The target is RuvC from Alphaproteobacteria, an enzyme that resolves Holliday junctions in DNA. Its site is largely helical and mixes lysines, arginines and asparagines with hydrophobic side chains.

Target sequence: MLAIAPCTRGVAYACFEGPLSPVDWGLKRTKGKNKNVEGFKAVNALVERLQPDVIVLHEYALPGVRRSQRVRRLQHLIATYAHAQAIEVRRYTRRDIEKVFKKLGAATRYEIAQVIAGQVHAFGHRLPPPRKLWMTEDPRMTLFEAAALALTYFGERGLLPDEGP

Starting nanobody: QVQLQESGGGLVQAGGSLRLSCAASGSIDNMLSMDWDRQAPGKQRELVATIFVGDFTLYADSVKGRFTISRDNAKNTVYLQMNSLKPEDTAVYYCNAISDDENDQLVIYWGQGTQVTVSS

In silico complex, binder last:
Amino acid sequence: MLAIAPCTRGVAYACFEGPLSPVDWGLKRTKGKNKNVEGFKAVNALVERLQPDVIVLHEYALPGVRRSQRVRRLQHLIATYAHAQAIEVRRYTRRDIEKVFKKLGAATRYEIAQVIAGQVHAFGHRLPPPRKLWMTEDPRMTLFEAAALALTYFGERGLLPDEGP
Amino acid sequence: QVQLQESGGGLVQAGGSLRLSCAASGSIDNMLSMDWDRQAPGKQRELVATIFVGDFTLYADSVKGRFTISRDNAKNTVYLQMNSLKPEDTAVYYCNAISDDENDQLVIYWGQGTQVTVSS
């Protein structure tokens, strides 16, 4: 399973072989005038190397969801590519993600990242400090966007540990 | 500004073949895809084939197995090989290119079209 989160800085991704078992992750940065071409080439290389059976993406169709038109075009291109390769595509809204992480005790974007860092050993040292209101968000948060998609996929299938009473 | 020019249209008998070309007057930066569309008289324009960055392709169901899109990056040219042509393939065929500009805005380049006529 390969989770992909395109963003203004490039393409964040996380590949999992099991619910808490990441095998590759990162941010493929893009700059200059060829951002979507470079972003897509990065995804194509990831898919060729990792051979995922499913690609997990955000669902942007809901009212109030905001992403740049360029990022939306890149995500559409990735979805079209996955379909042409006969790779299953799963899409999650922000609400879908929130439902899964609420069961794990997280409500905010940062709390979701805290849960991911606590449950996925490889990500524990990658959690940035909480930002203050005047600060820009740390670029490392994009990894946790991709990881949140991945854990939502497994949580939907009942494969994540619960907090429990 | 880069311009697209289609060529290779004409009259052909049913069961025949044609190869359309779409030549760009220069390189298109940040090009995401090149498409062939067609429009028959009194009908809506429809997508025929697309070649994306990374050279993967999509086809309309009506042309799958008969048409092949390809490109030559050295010549800035996209081709549509049309085999086993049917009278229903009669249309004006248009080439399009889709890119992002330096301001991350969508840019569409349009060709003028080339007529394909398939006689029974």

Numbering runs sequentially along each chain, with no antibody scheme. All structures and binding effects here are model predictions, and experiments might disagree. Each candidate is built on and compared with the template, the best design so far.

## Candidate 1

Problem: What happens when L106Y puts an aromatic ring in CDR3?

Solution: Predicted binding is weaker. Leucine rests against target R73, whereas the tyrosine candidate cannot be placed reliably. The ring may be too bulky.

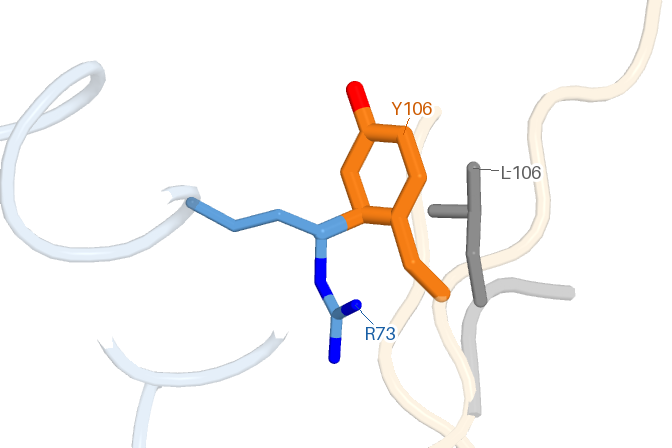
L106Y beside target R73, with the old side chain gray, the new one orange and target residues blue. Only one of the repeated predictions is pictured each time, with dashes for its possible hydrogen bonds; the text goes by what most predictions agree on, which may be fewer bonds.

## Candidate 2

Problem: How does F56W, a larger ring in CDR2, fare?

Solution: It scores below the template. Phenylalanine lies on a mostly hydrophobic target patch of F40, L77, T80, Y81 and A84. With tryptophan the pose is uncertain, suggesting a poorer fit.

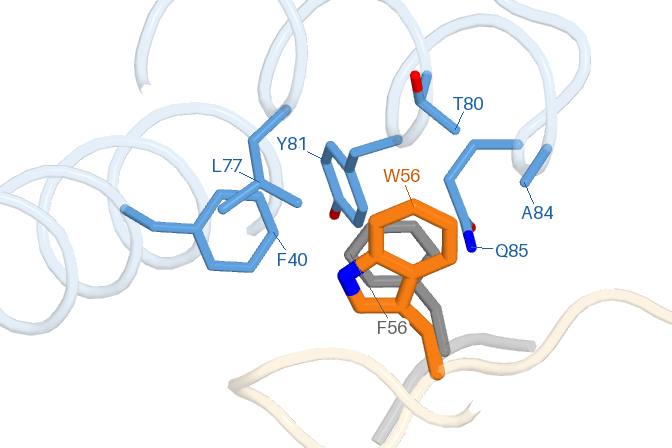
F56W with target F40, L77, T80, Y81 and A84.

## Candidate 3

Problem: What about D29Y in CDR1 together with F56L?

Solution: The pair is predicted to be deleterious. It replaces the aspartate salt-bridged to target K33 and the ring covering the hydrophobic patch. No dependable pose emerges, and either mutation could be responsible.

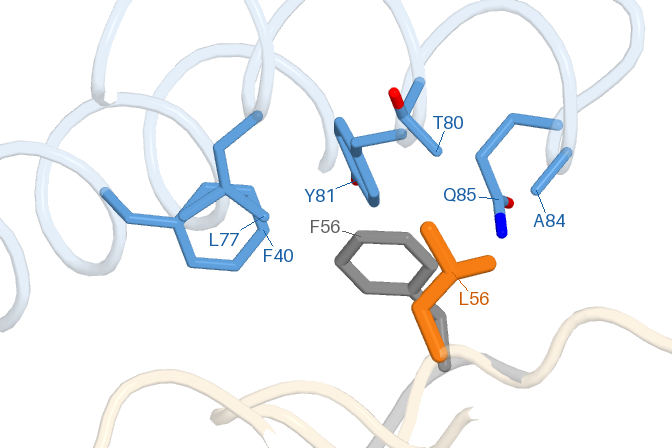
F56L overlaid on the template's pose, near target F40, L77 and Y81.

## Candidate 4

Problem: V53I adds one carbon to CDR2. Does it matter?

Solution: This candidate is expected to be a weaker binder. Valine nestles against target V37 and F40, while isoleucine leaves the placement in doubt. Its longer branch may crowd the helix.

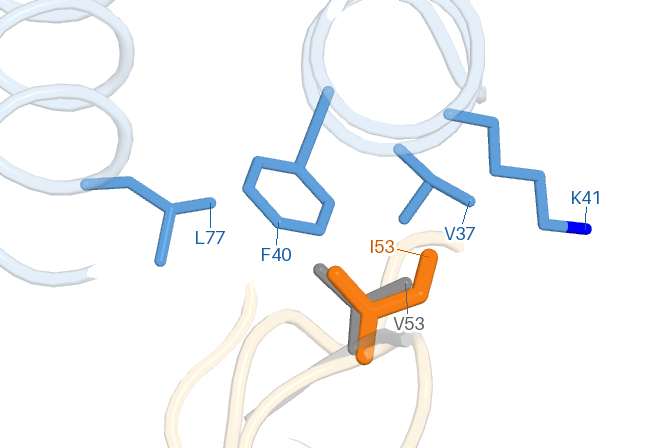
V53I overlaid on the template's pose, near target V37, F40 and K41.

## Candidate 5

Problem: What does Q105E, a negative charge in CDR3, do?

Solution: It is predicted to be neutral, so the template stays. Both side chains only graze target R73, probably too lightly for the charge to count.

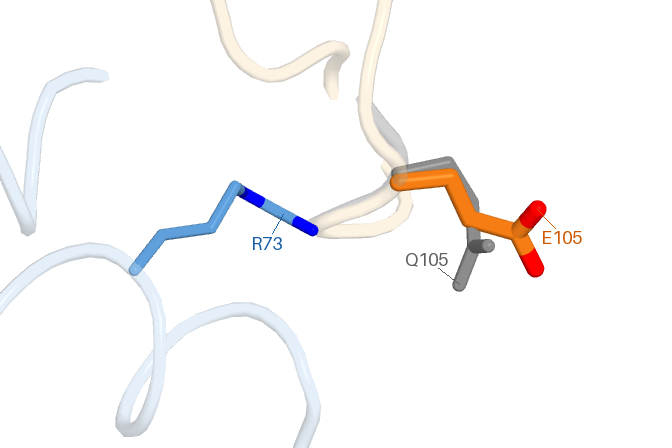
Q105E beside target R73.

## Candidate 6

Problem: How do G54S in CDR2 and D104Y in CDR3 combine?

Solution: Predicted binding is weaker, with no trustworthy pose. G54 merely brushes target F40, but D104 forms salt bridges with target K35 and R70 and a backbone hydrogen bond to R73. Losing its charge is a plausible cause, though serine may contribute.

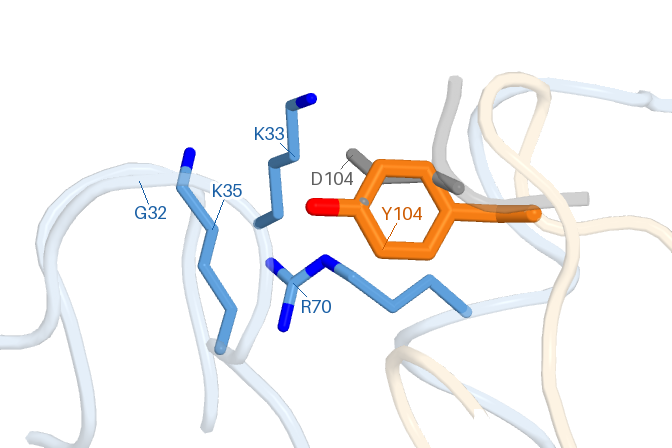
D104Y among target G32, K33, K35 and R70.

## Candidate 7

Problem: What follows from N30L in CDR1 plus F56N?

Solution: The candidate scores below the template, and its placement is unresolved. N30 hydrogen-bonds to the backbone of target K33 and V37, which leucine's side chain cannot do. Asparagine at 56 seems ill suited to the hydrophobic patch. The two effects cannot be separated.

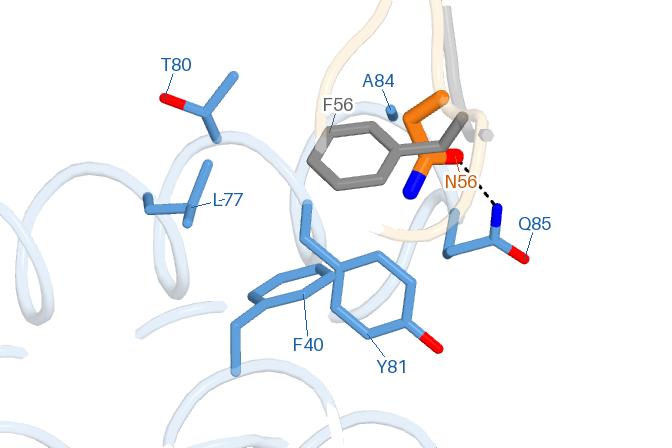
F56N with target F40, L77, T80, Y81 and A84.

## Candidate 8

Problem: What if D29M and D104T remove two negative charges?

Solution: Together they are predicted to be deleterious. Neither new residue can reproduce the aspartates' salt bridges to target K33, K35 and R70, and no convincing pose is found. This basic region appears to prefer acidic partners.

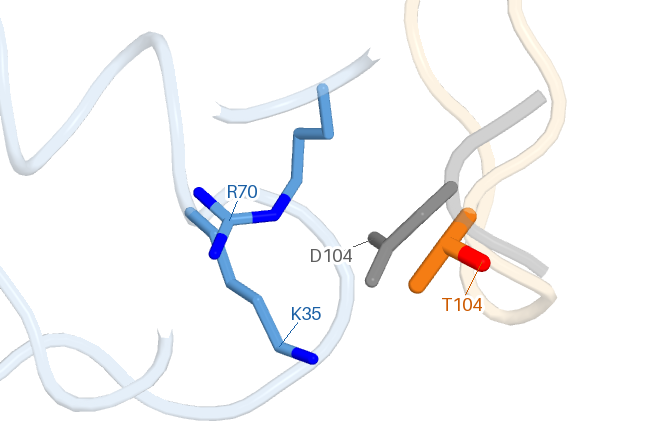
D104T overlaid on the template's pose, near target K35 and R70.

## Candidate 9

Problem: F52Y adds a hydroxyl to CDR2. What is its effect?

Solution: Predicted binding is stronger, and this candidate replaces the starting design as the template. Both rings lie against target L77 and T80, so the contacts do not explain the gain.

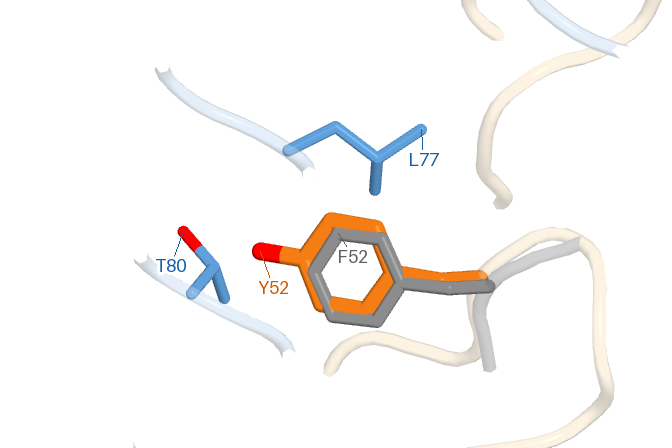
F52Y beside target L77 and T80.

## Candidate 10

Problem: How does CDR3 respond to L106W?

Solution: The candidate scores far below the template. Leucine's contact with target R73 gives way to an uncertain pose. As with tyrosine, a broad, rigid ring may not fit here.

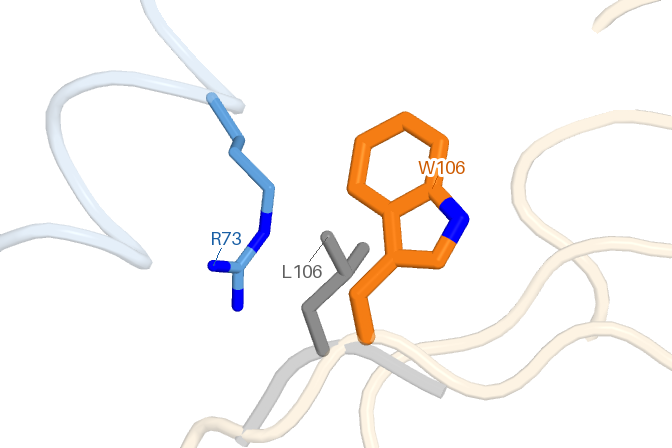
L106W beside target R73.

## Candidate 11

Problem: What happens when F56G removes a CDR2 side chain?

Solution: Predicted binding is much weaker. Glycine has nothing to cover the target patch around F40 and Y81, and the binder cannot be positioned confidently. The phenyl ring probably serves as an anchor.

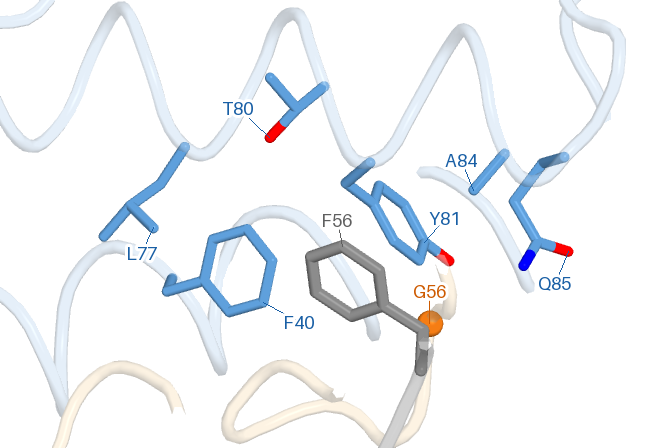
F56G with target F40, L77, T80, Y81 and A84.

## Candidate 12

Problem: N30D and L106R introduce opposite charges in CDR1 and CDR3. What results?

Solution: This candidate is expected to be a stronger binder, and both mutations enter the template. N30 touches target N34 and hydrogen-bonds to the K33 backbone, whereas D30 makes a backbone hydrogen bond to N34. R106 keeps leucine's packing against target R73 despite their like charges, perhaps because it is flexible. Binder V53 also gains contact with target K41. Neither mutation can be credited alone.

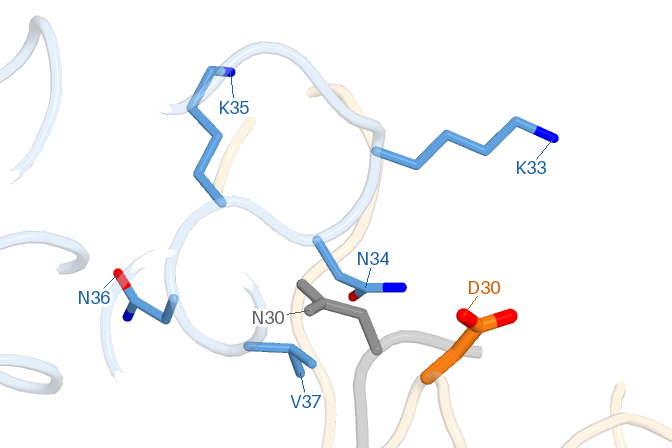
N30D alongside target K33, N34, K35, N36 and V37.

## Candidate 13

Problem: What does V53P, a proline in CDR2, do?

Solution: It is predicted to be beneficial and is carried forward. Proline keeps valine's contacts with target F40 and K41, adds V37, and makes a backbone hydrogen bond to N44. Its compact ring may hold the loop in a suitable shape. Elsewhere, binder D30 gains a salt bridge with target K33, while binder Y52 loses contact with target T80.

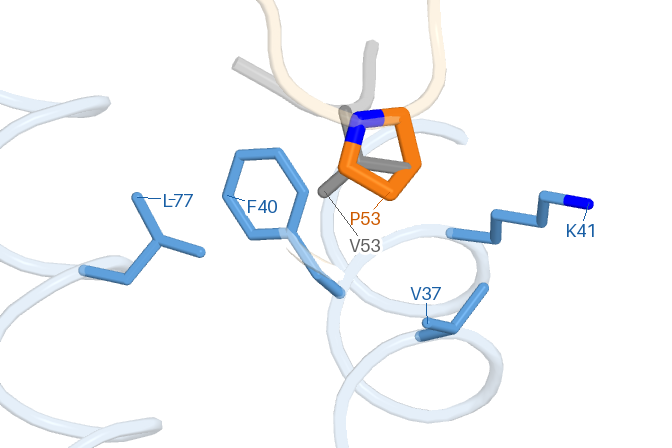
V53P with target V37, F40, K41 and L77.

## Candidate 14

Problem: How does Q105R, a positive charge in CDR3, fare?

Solution: It scores about level with the template and is not kept. Arginine, like glutamine, hardly reaches target R73. The salt bridge from binder D30 to target K33 disappears without evident cost.

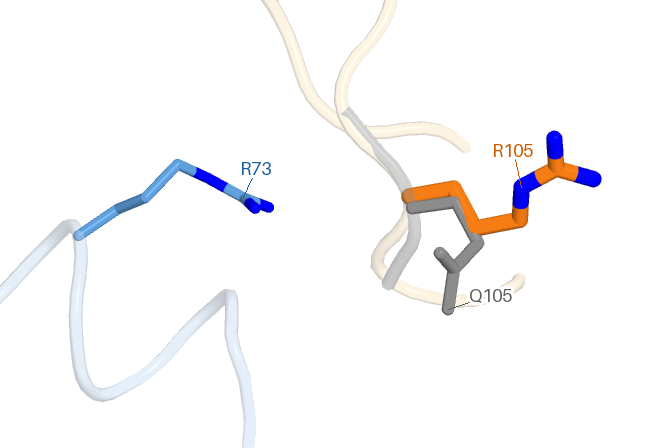
Q105R beside target R73.

## Candidate 15

Problem: What if D30S puts a small, uncharged residue in CDR1?

Solution: Predicted binding is about the same, and D30 stays. Aspartate salt-bridges to target K33 and hydrogen-bonds to N34, while serine only skims N34 and V37. Those polar bonds may offer little over contact with water.

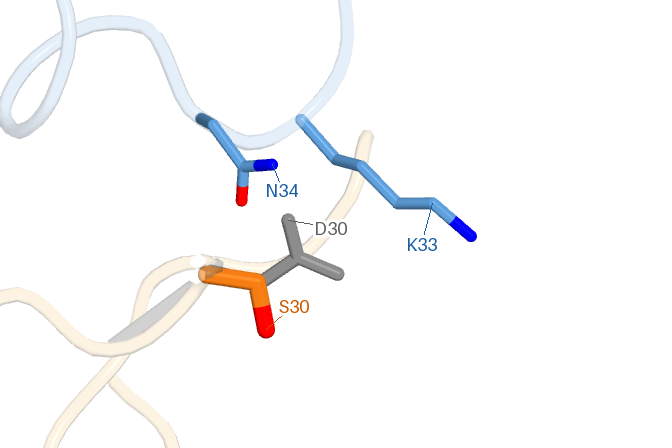
D30S beside target K33 and N34.

## Candidate 16

Problem: G54V adds a branched side chain to CDR2. What follows?

Solution: The candidate scores above the template and replaces it. Glycine scarcely meets target N44, whereas valine packs against it. That closer fit seems to outweigh losing binder D30's salt bridge to target K33 and binder P53's backbone hydrogen bond to N44.

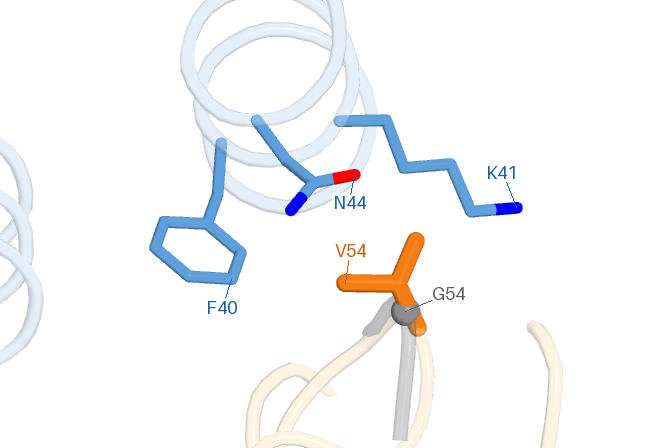
G54V with target F40, K41 and N44.

## What this target wants

The best design carries N30D, F52Y, V53P, G54V and L106R. It is expected to be a much stronger binder than the starting nanobody, and its interface is modelled with confidence.

Final sequence: QVQLQESGGGLVQAGGSLRLSCAASGSIDDMLSMDWDRQAPGKQRELVATIYPVDFTLYADSVKGRFTISRDNAKNTVYLQMNSLKPEDTAVYYCNAISDDENDQRVIYWGQGTQVTVSS

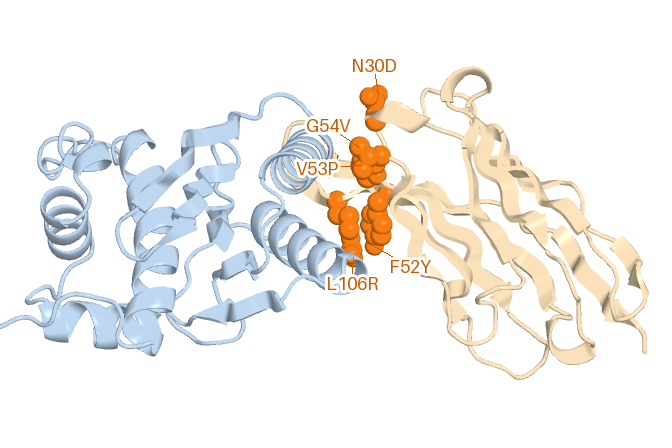
The final complex, with the target pale blue, the binder pale orange and the mutated side chains as orange spheres.

The predictions favor a CDR2 that fits closely against the target's helices: phenylalanine at 56 on the hydrophobic patch, tyrosine at 52 on L77, proline at 53 on V37, F40 and K41, and valine at 54 on N44. In CDR3, they favor keeping acidic partners for the basic region, with binder D104 meeting target K35 and R70. Binder D100 pairs with target R73, though no mutation tests it.

Arginine at binder position 106 is favored in combination with D30, while position 30 also accepts serine and 105 tolerates either charge. The predictions argue against aromatic rings at 106, isoleucine at 53 and replacing F56. They also disfavor removing the charges at 29 and 104, although that evidence comes only from paired mutations.